# A minibinder against a Loigolactobacillus BFN domain

The surface this binder covers is a patch of helix and strand on a BFN domain-containing protein from Loigolactobacillus. On one side, nonpolar side chains gather around the start of a helix. On the other, a short helical turn leads into a strand that presents backbone groups, leucines and charged residues. The binder is a helical miniprotein of 64 residues.

Target sequence: MKQIAGTIMLFDDNGEPNFLVTEKADRYHLLLTTQEAHKTPLASILGMLKWQLGVDVTMLRLSELSNVIIRGNDVSLFVFKWGTLTPQQLADNIEKLRQAGYTFERPKKLRGLLAEIDMSGVPHFD

Starting binder sequence: SVPEYFRRNPQDILFLANLYYEYGGDIEQLKELVEYFEKNDGDDEEIRKVLKEVKKILKEIESR

Computed backbone of the complex, before any changes:
């Protein structure tokens, strides 16, 4: 039973990456779902983005993918970026995500979350 | 890595092709994947079959 995590990376005006997360119980979380029996991991996480969060997934590009360990669980971590969006398209997507409880945060604010992620074969990411 | 995921899950290349056929979108990454796998995995039978179907779909999309 493999868990699937996802995020969207969005560069701010200073060129720094911000990541899509949600805050619950004073902790940040990635998008989390499980692979459905009839779907691949990619289809599962895109389905979540599309149907639960309202994201236009046709403008997403898969930027990175890693198998990681999060709190003892094997997780496929998908990192997306948008392709070319107009400023209005970007603003609309950000607002939809905010209404769904998801925001883009800098890695500085995500230290706790990032510390929980153990990258396969790279203990230094610990 | 992204190519490694699609090598292990070649059906997802076809999934993306069908997604873009149905809904439109930015096909640039799909085209990059086809080029990559033709160059690097052209002798893998499963990948060849997937790419054959994906290329047909890409031609349909681009003819619109």
């Amino acid at each position: 039973m493999k868990q699937i995590a996802g995020t969207i990376m969005l560069f701010d005006d200073n060129g720094e990456p911000n990541f899509l997360v949600t805050e619950k119980a004073d902790r940040y979380h990635l998008l989390l779902t499980t692979q459905e029996a009839h779907k691949t991991p990619l289809a599962s996480i895109l389905g979540m983005l599309k149907w639960q969060l309202g994201v236009d997934v046709t403008m997403l590009r898969l930027s990175e993918l890693s198998n990681v360990i999060i709190r003892g669980n094997d997780v496929s971590l998908f990192v997306f970026k948008w392709g070319t969006l107009t400023p209005q398209q970007l603003a609309d997507n950000i607002e939809k995500l905010r209404q769904a409880g998801y925001t883009f945060e800098r890695p500085k604010k995500l230290r706790g979350l990032l510390a929980e992620i153990d990258m396969s074969g790279v203990p230094h990411f610990d | 890595s992204v190519p490694e995921y699609f090598r292990r899950n070649p059906q997802d290349i076809l999934f993306l092709a069908n997604l873009y056929y149905e809904y439109g979108g930015d096909i640039e990454q799909l085209k990059e994947l086809v080029e990559y796998f033709e160059k690097n995995d052209g002798d893998d039978e499963e990948i060849r079959k997937v790419l054959k179907e994906v290329k047909k779909i890409l031609k349909e999309i681009e003819s619109r």

Every structure and outcome here reflects a computational prediction of the interface, not a laboratory measurement. Each candidate is made from the best design so far, called the reference, and is compared with it.

In the starting model, the binder's first helix sets V2 against target L62, F6 against target L42, and Y5 among target P41, L42, L65 and F78. From the second helix, D12 meets target T40 and L42, while F15, L16 and Y20 meet target A43, L42 and T58, respectively. In the following loop, binder D26 forms a backbone-to-backbone hydrogen bond with target T58. The third helix brings Q29 and E32 to target R61.

## The strand at target R61 and the patch around target L42

The first candidate changes Q to Y at position 29, in the binder's third helix. With this edit, binding would probably be greatly improved. Like the glutamine, the tyrosine lies against target R61 and hydrogen bonds to the backbone of target L62. Elsewhere, binder D26 gains a salt bridge to R61, and binder L16 loses its contact with target L42. A plausible reading is that the ring gives the arginine a broad, rigid face to rest on, steadying it near D26 while preserving the backbone hydrogen bond. This candidate becomes the reference.

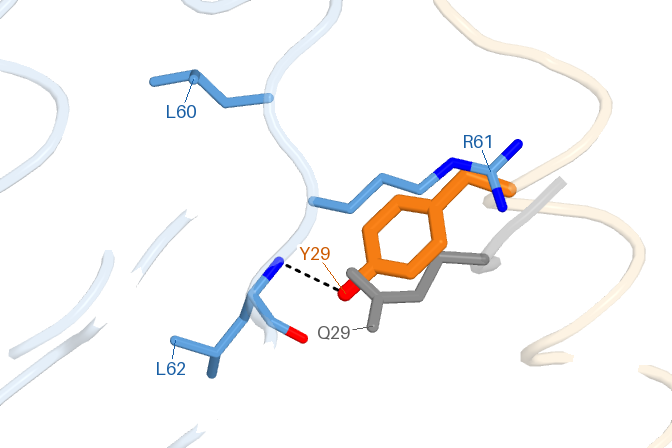
Q to Y at binder position 29, with the old side chain in gray, the new one in orange, and target L60, R61 and L62 in blue. Here and below, any dashes link polar atoms that lie close in one sampled model; a bond that most other predictions lack is treated as absent in the text.

Next comes Y to W at position 5, in the first helix. Predicted binding by this variant trails the reference by a wide margin. The tyrosine touches target P41, L42, L65 and F78 and hydrogen bonds to the backbone of L42. Tryptophan still reaches P41, L65 and F78 but gives up both interactions with L42, and a new contact between binder V2 and target S63 does not compensate. The site seems to depend on the shape and hydroxyl of tyrosine, which a larger ring cannot reproduce. Y5 stays.

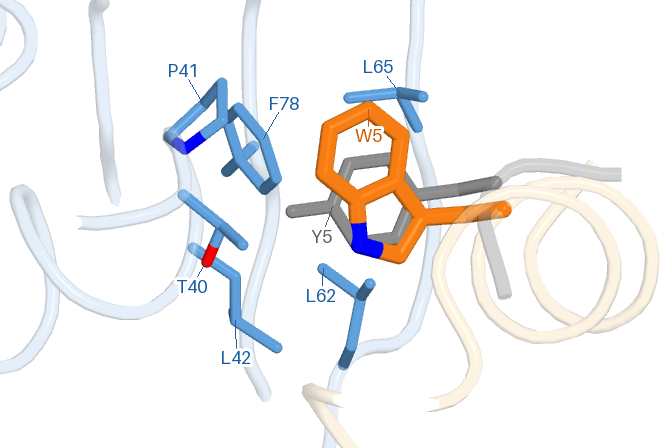
Y to W at binder position 5, among target P41, L42, L62, L65 and F78.

The thing to know about E to N at position 32 is that it weakens the modelled interaction. The glutamate, in the third helix, forms a salt bridge with target R61. Asparagine is shorter and neutral, and it makes no lasting contact with the target. Losing the charge pair is the likely cost, even though the reference also offers R61 an acidic partner in binder D26. E32 is kept.

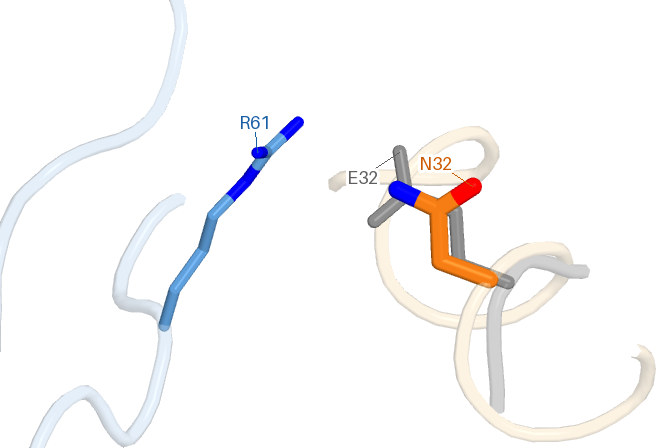
E to N at binder position 32, shown with target R61.

The following candidate combines S to Y at position 1 with F to Y at position 15. Together they would probably compromise binding. At the binder's N terminus, serine and tyrosine alike only graze target L65. In the second helix, either ring at position 15 rests against target A43, and binder V2 picks up a contact with target S63. These contacts do not explain the decline. An added hydroxyl may be unwelcome beside a small nonpolar residue, but the two edits cannot be separated here. Neither is kept.

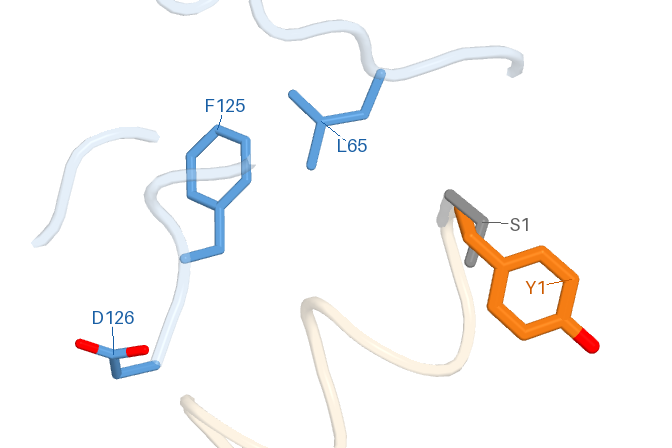
S to Y at binder position 1, near target L65, F125 and D126.

## The loop over target T58

With G to S at position 25, expected binding falls far behind the reference. The glycine sits in the loop between the second and third helices and only brushes target T58 and M59, yet the serine variant cannot be placed on the target with confidence. Glycine can adopt backbone angles that are costly for other residues. It may be needed to shape this turn and present the backbone of neighboring binder D26 to T58, or there may simply be no room for a side chain. G25 remains.

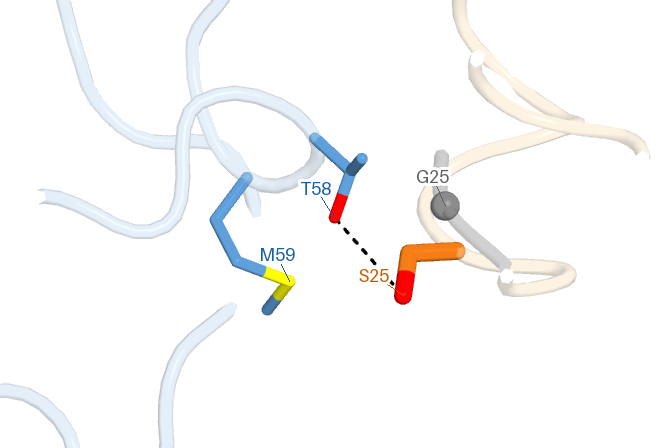
G to S at binder position 25, beside target T58 and M59.

## Side chains facing target R61 and T40

Another candidate pairs Y to I at position 29 with E to K at position 32. This combination is predicted to weaken the interaction severely. In the reference, both binder residues attend to target R61, and Y29 also bonds to the backbone of target L62. The variant has no reliable bound arrangement. Isoleucine lacks the ring and hydroxyl, while lysine puts a positive charge where the arginine had a negative partner. Either could do harm, and this candidate alone cannot divide the blame. Both edits are dropped.

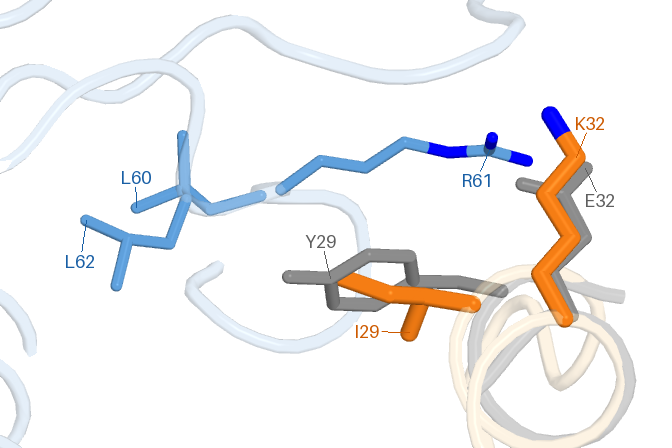
Y to I at binder position 29 and E to K at position 32, overlaid on the reference pose with target L60, R61 and L62.

If Y to H at position 5 and D to E at position 12 were made together, binding would probably be badly compromised. Histidine keeps the contacts with target L65 and F78 but loses P41 and L42, including the backbone hydrogen bond. Glutamate, in the second helix, behaves much like the aspartate, bonding to target T40 and touching T40 and L42. Binder L16 regains its contact with L42. The visible losses point toward position 5, where tryptophan also fails to engage L42, although a cost from the glutamate cannot be excluded. The reference stands.

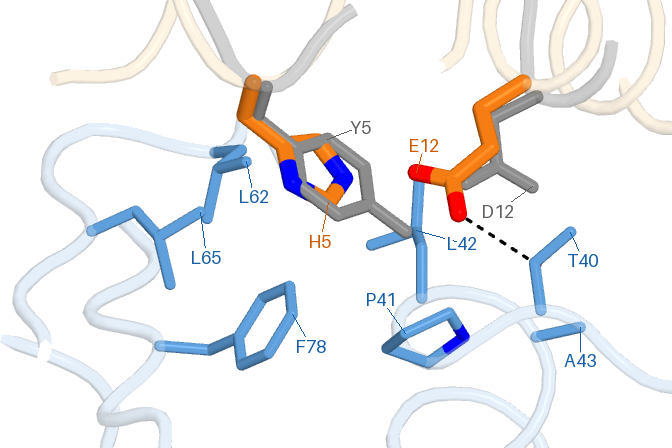
Y to H at binder position 5 and D to E at position 12, with target T40, P41, L42, L65 and F78.

For E to D at position 22, computed binding resembles that of the reference. Neither residue at this second-helix position holds a contact with the target. Shortening the side chain while keeping its charge therefore has little at the interface to disturb. The edit is not carried forward.

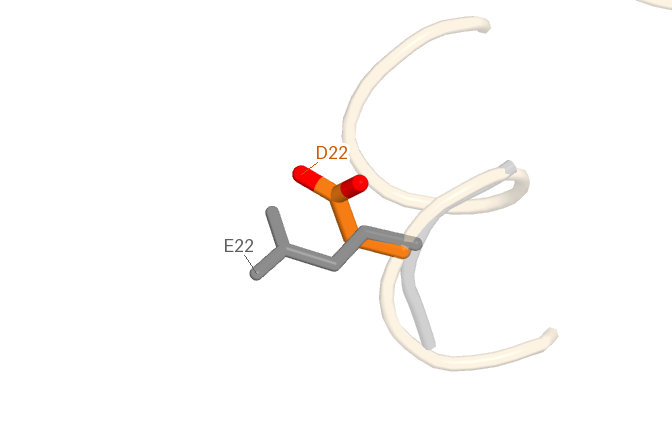
E to D at binder position 22, with no target residue close enough to be drawn.

Changing Y to K at position 29 greatly weakens the predicted interaction. Where tyrosine rests against target R61 and reaches the backbone of target L62, lysine leaves the binder's placement uncertain. Lysine is long and can donate hydrogen bonds, so those properties alone appear insufficient. Its positive charge beside the arginine is a likely problem, as is the loss of the flat ring. Y29 is retained.

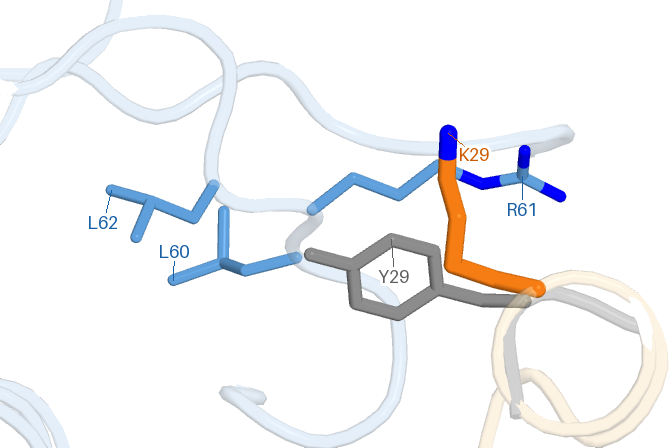
Y to K at binder position 29, overlaid on the reference pose with target L60, R61 and L62.

The next candidate joins D to E at position 12 with Y to I at position 29. Binding would probably be much poorer with this pair. No trustworthy pose emerges, so the reference's hydrogen bonds to target T40 and L62 can no longer be assigned. Glutamate at position 12 does reach T40 in the earlier candidate that retains Y29, which makes the isoleucine the stronger suspect, though the pair does not prove it. Neither edit is adopted.

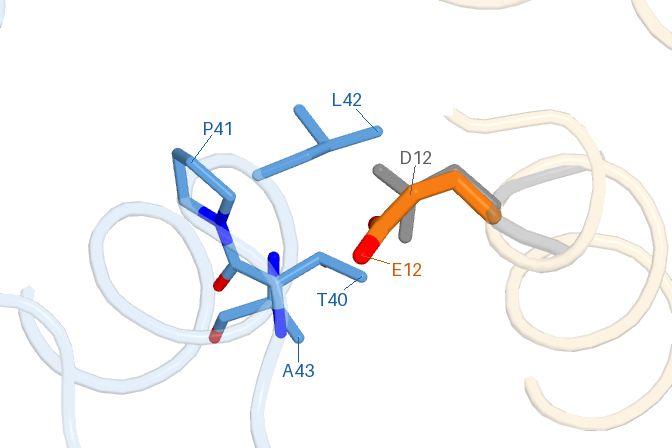
D to E at binder position 12, overlaid on the reference pose with target T40, P41, L42 and A43.

With D to F at position 12, modelled binding lags far behind the reference. Aspartate hydrogen bonds to target T40 and fits against T40 and L42, at the start of a target helix, where a negative charge is often favorable. The phenylalanine variant finds no convincing position on the target. Its ring cannot replace the hydrogen bond and may also crowd the site, despite the nonpolar L42 nearby. D12 stays.

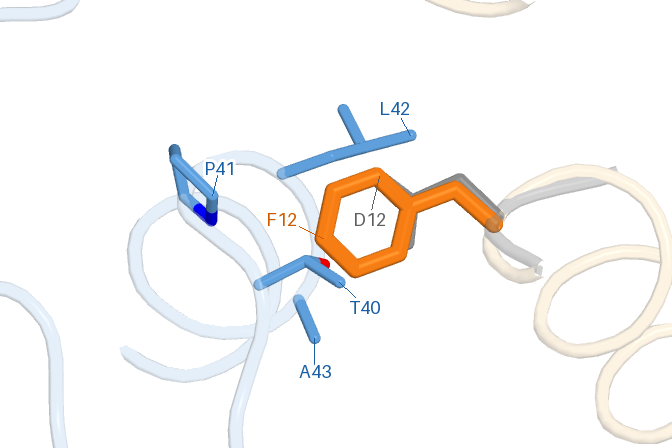
D to F at binder position 12, overlaid on the reference pose with target T40, P41, L42 and A43.

Made alone, Y to I at position 29 sharply weakens the predicted interaction. The tyrosine's contacts with target R61 and L62 again give way to an uncertain pose. This edit is thus enough to produce the kind of loss seen in both pairs containing it, although that does not clear its partners. Glutamine and tyrosine, the residues that support a pose here, are both uncharged with a polar tip able to reach the target backbone. Short, branched isoleucine has no such tip and is set aside.

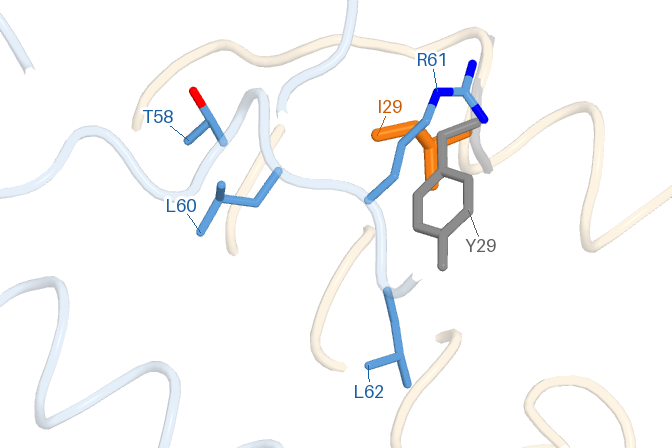
Y to I at binder position 29, near target T58, L60, R61 and L62.

If D to V at position 12 were made, binding would probably suffer heavily. The aspartate's hold on target T40 and L42 is replaced by no dependable arrangement. Valine is small, so the bulk of phenylalanine is unlikely to be the whole explanation at this position. Both lack the carboxylate with which aspartate and glutamate can bond to T40, which suggests a need for polar chemistry here. The reference is unchanged.

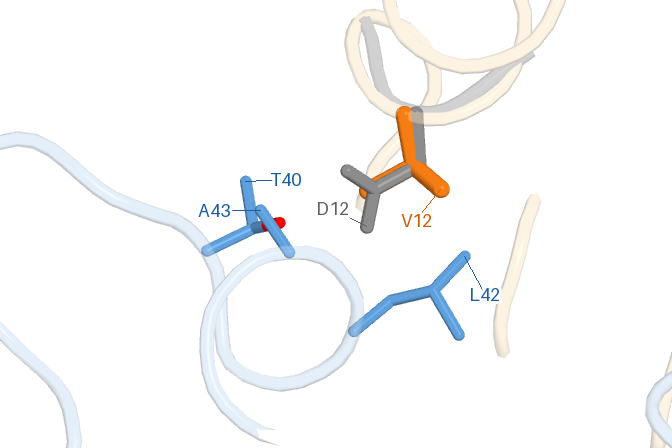
D to V at binder position 12, overlaid on the reference pose with target T40, L42 and A43.

## The second helix along target A43 and T58

With F to L at position 15, predicted binding surpasses that of the reference. Both side chains rest against target A43, so a change of partners does not explain the gain. Leucine is smaller and favors helices, and it may fit against the alanine more comfortably than a ring does. That would agree with the earlier decline for tyrosine here, although that candidate carries a second edit. The L15 design becomes the reference.

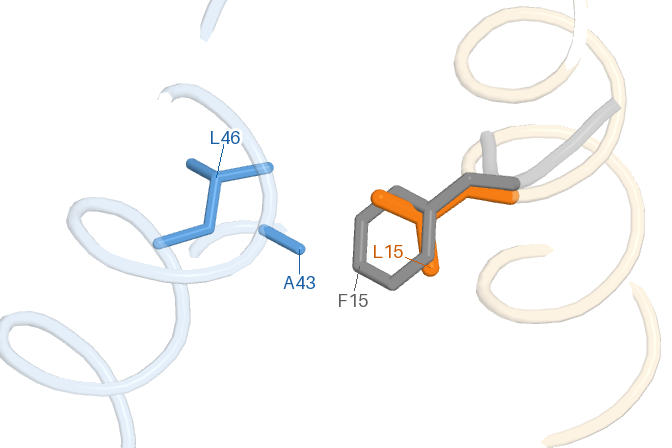
F to L at binder position 15, facing target A43 and L46.

The following candidate makes Y to R at position 20 and Y to N at position 23, both in the second helix. The pair strengthens the modelled interaction. Arginine keeps the tyrosine's contact with target T58 and adds hydrogen bonds to the backbone of target T58 and L60. Asparagine gives up the other tyrosine's packing against target K50 and only skims K50 and T58. Elsewhere, binder G24 gains a backbone hydrogen bond to T58 and binder F6 reaches target L62, while binder L19 loosens its contact with T58.

Arginine is well suited to donating hydrogen bonds to backbone carbonyls, and the smaller residue at position 23 may let the loop settle closer. Neither edit is tested alone, so the credit belongs to the pair. Both enter the reference.

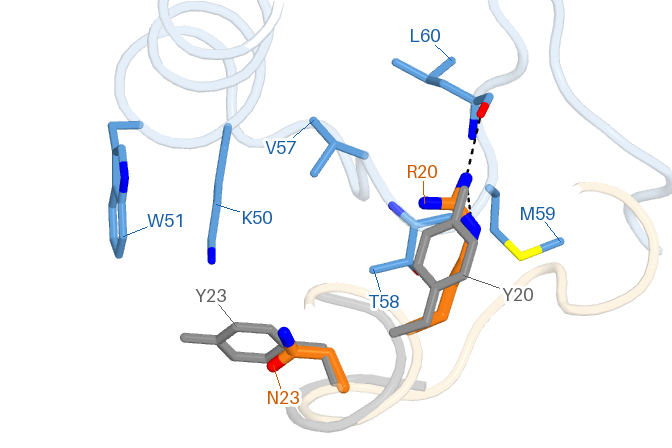
Y to R at binder position 20 and Y to N at position 23, with target K50, T58, M59 and L60.

## The binder's helices at and beyond the rim

If E to D at position 4 and K to Q at position 31 were made, binding would probably be almost untouched. These positions, in the first and third helices, have no persistent contact with the target before or after the edits. Even the loss of a positive charge makes no clear difference in this combination. The reference keeps E4 and K31.

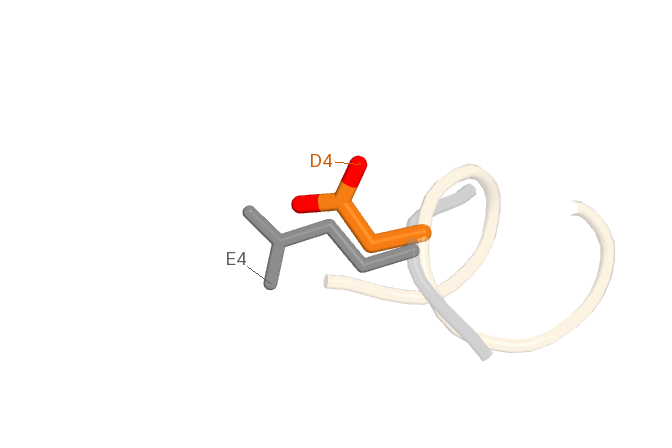
E to D at binder position 4, with no target residue near enough to be drawn.

For I to L at position 13, expected binding is on a par with the reference. Although this second-helix residue is next to binder D12, neither isoleucine nor leucine engages the target consistently. The exchange preserves size and nonpolar character, which probably leaves the helix much as it is. I13 is kept.

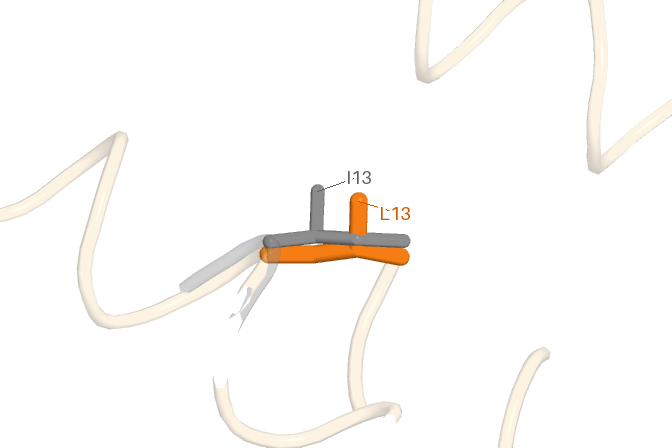
I to L at binder position 13, with no target residue within drawing range.

Changing L to A at position 19 leaves the predicted interaction about where it is. The leucine, also in the second helix, makes only glancing contact with target L46, V57 and T58, and alanine just grazes T58. Binder Q11 also loses a contact with target T40, without evident cost. The leucine's bulk appears to add little in this reference, but trimming it brings no clear gain, so L19 remains.

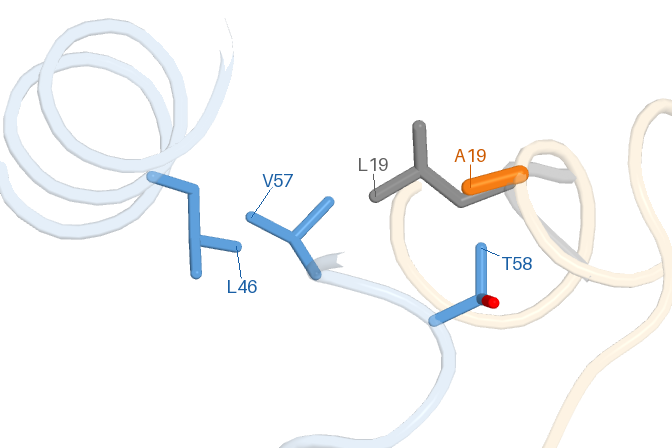
L to A at binder position 19, near target L46, V57 and T58.

## The complex and what the target wants

The best design overall carries F to L at position 15, Y to R at position 20, Y to N at position 23 and Q to Y at position 29. Its interface is modelled with confidence, and its predicted binding is far better than that of the starting design.

Final binder sequence: SVPEYFRRNPQDILLLANLRYENGGDIEYLKELVEYFEKNDGDDEEIRKVLKEVKKILKEIESR

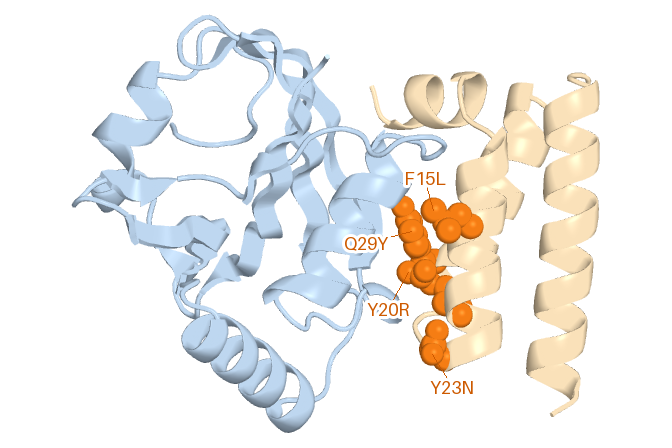
The whole final complex, with the target in pale blue, the binder in pale orange, and side chains that differ from the start as orange spheres.

Around target L42, the predictions favor tyrosine at binder position 5, where it combines nonpolar packing with a backbone hydrogen bond. They favor aspartate at position 12 to meet target T40, and leucine over phenylalanine at position 15 against target A43. Binder V2, F6 and L16 add nonpolar contacts with target L42 or L62, but their alternatives are untested.

From target T58 to L62, the predictions favor hydrogen bonds to the backbone and a good setting for R61. Binder R20, accepted together with N23, bonds to the backbone of T58 and L60, while the loop containing G24, G25 and D26 follows T58 closely. Binder Y29 lies against R61 and bonds to the backbone of L62, with acidic D26 and E32 pairing with the arginine. Binder positions 4, 13, 19, 22 and 31 tolerate the edits tried but show no clear benefit from them.

The predictions argue against tryptophan at binder position 5, nonpolar residues at 12, serine in place of G25, isoleucine or lysine at 29, and removal of the negative charge at 32. Histidine at 5, glutamate at 12, tyrosine at 1 or 15 and lysine at 32 appear only in unfavorable pairs, so their individual effects remain uncertain. Across this surface, the models favor side chains that fit closely while preserving hydrogen bonds to T40 and the target's exposed backbone.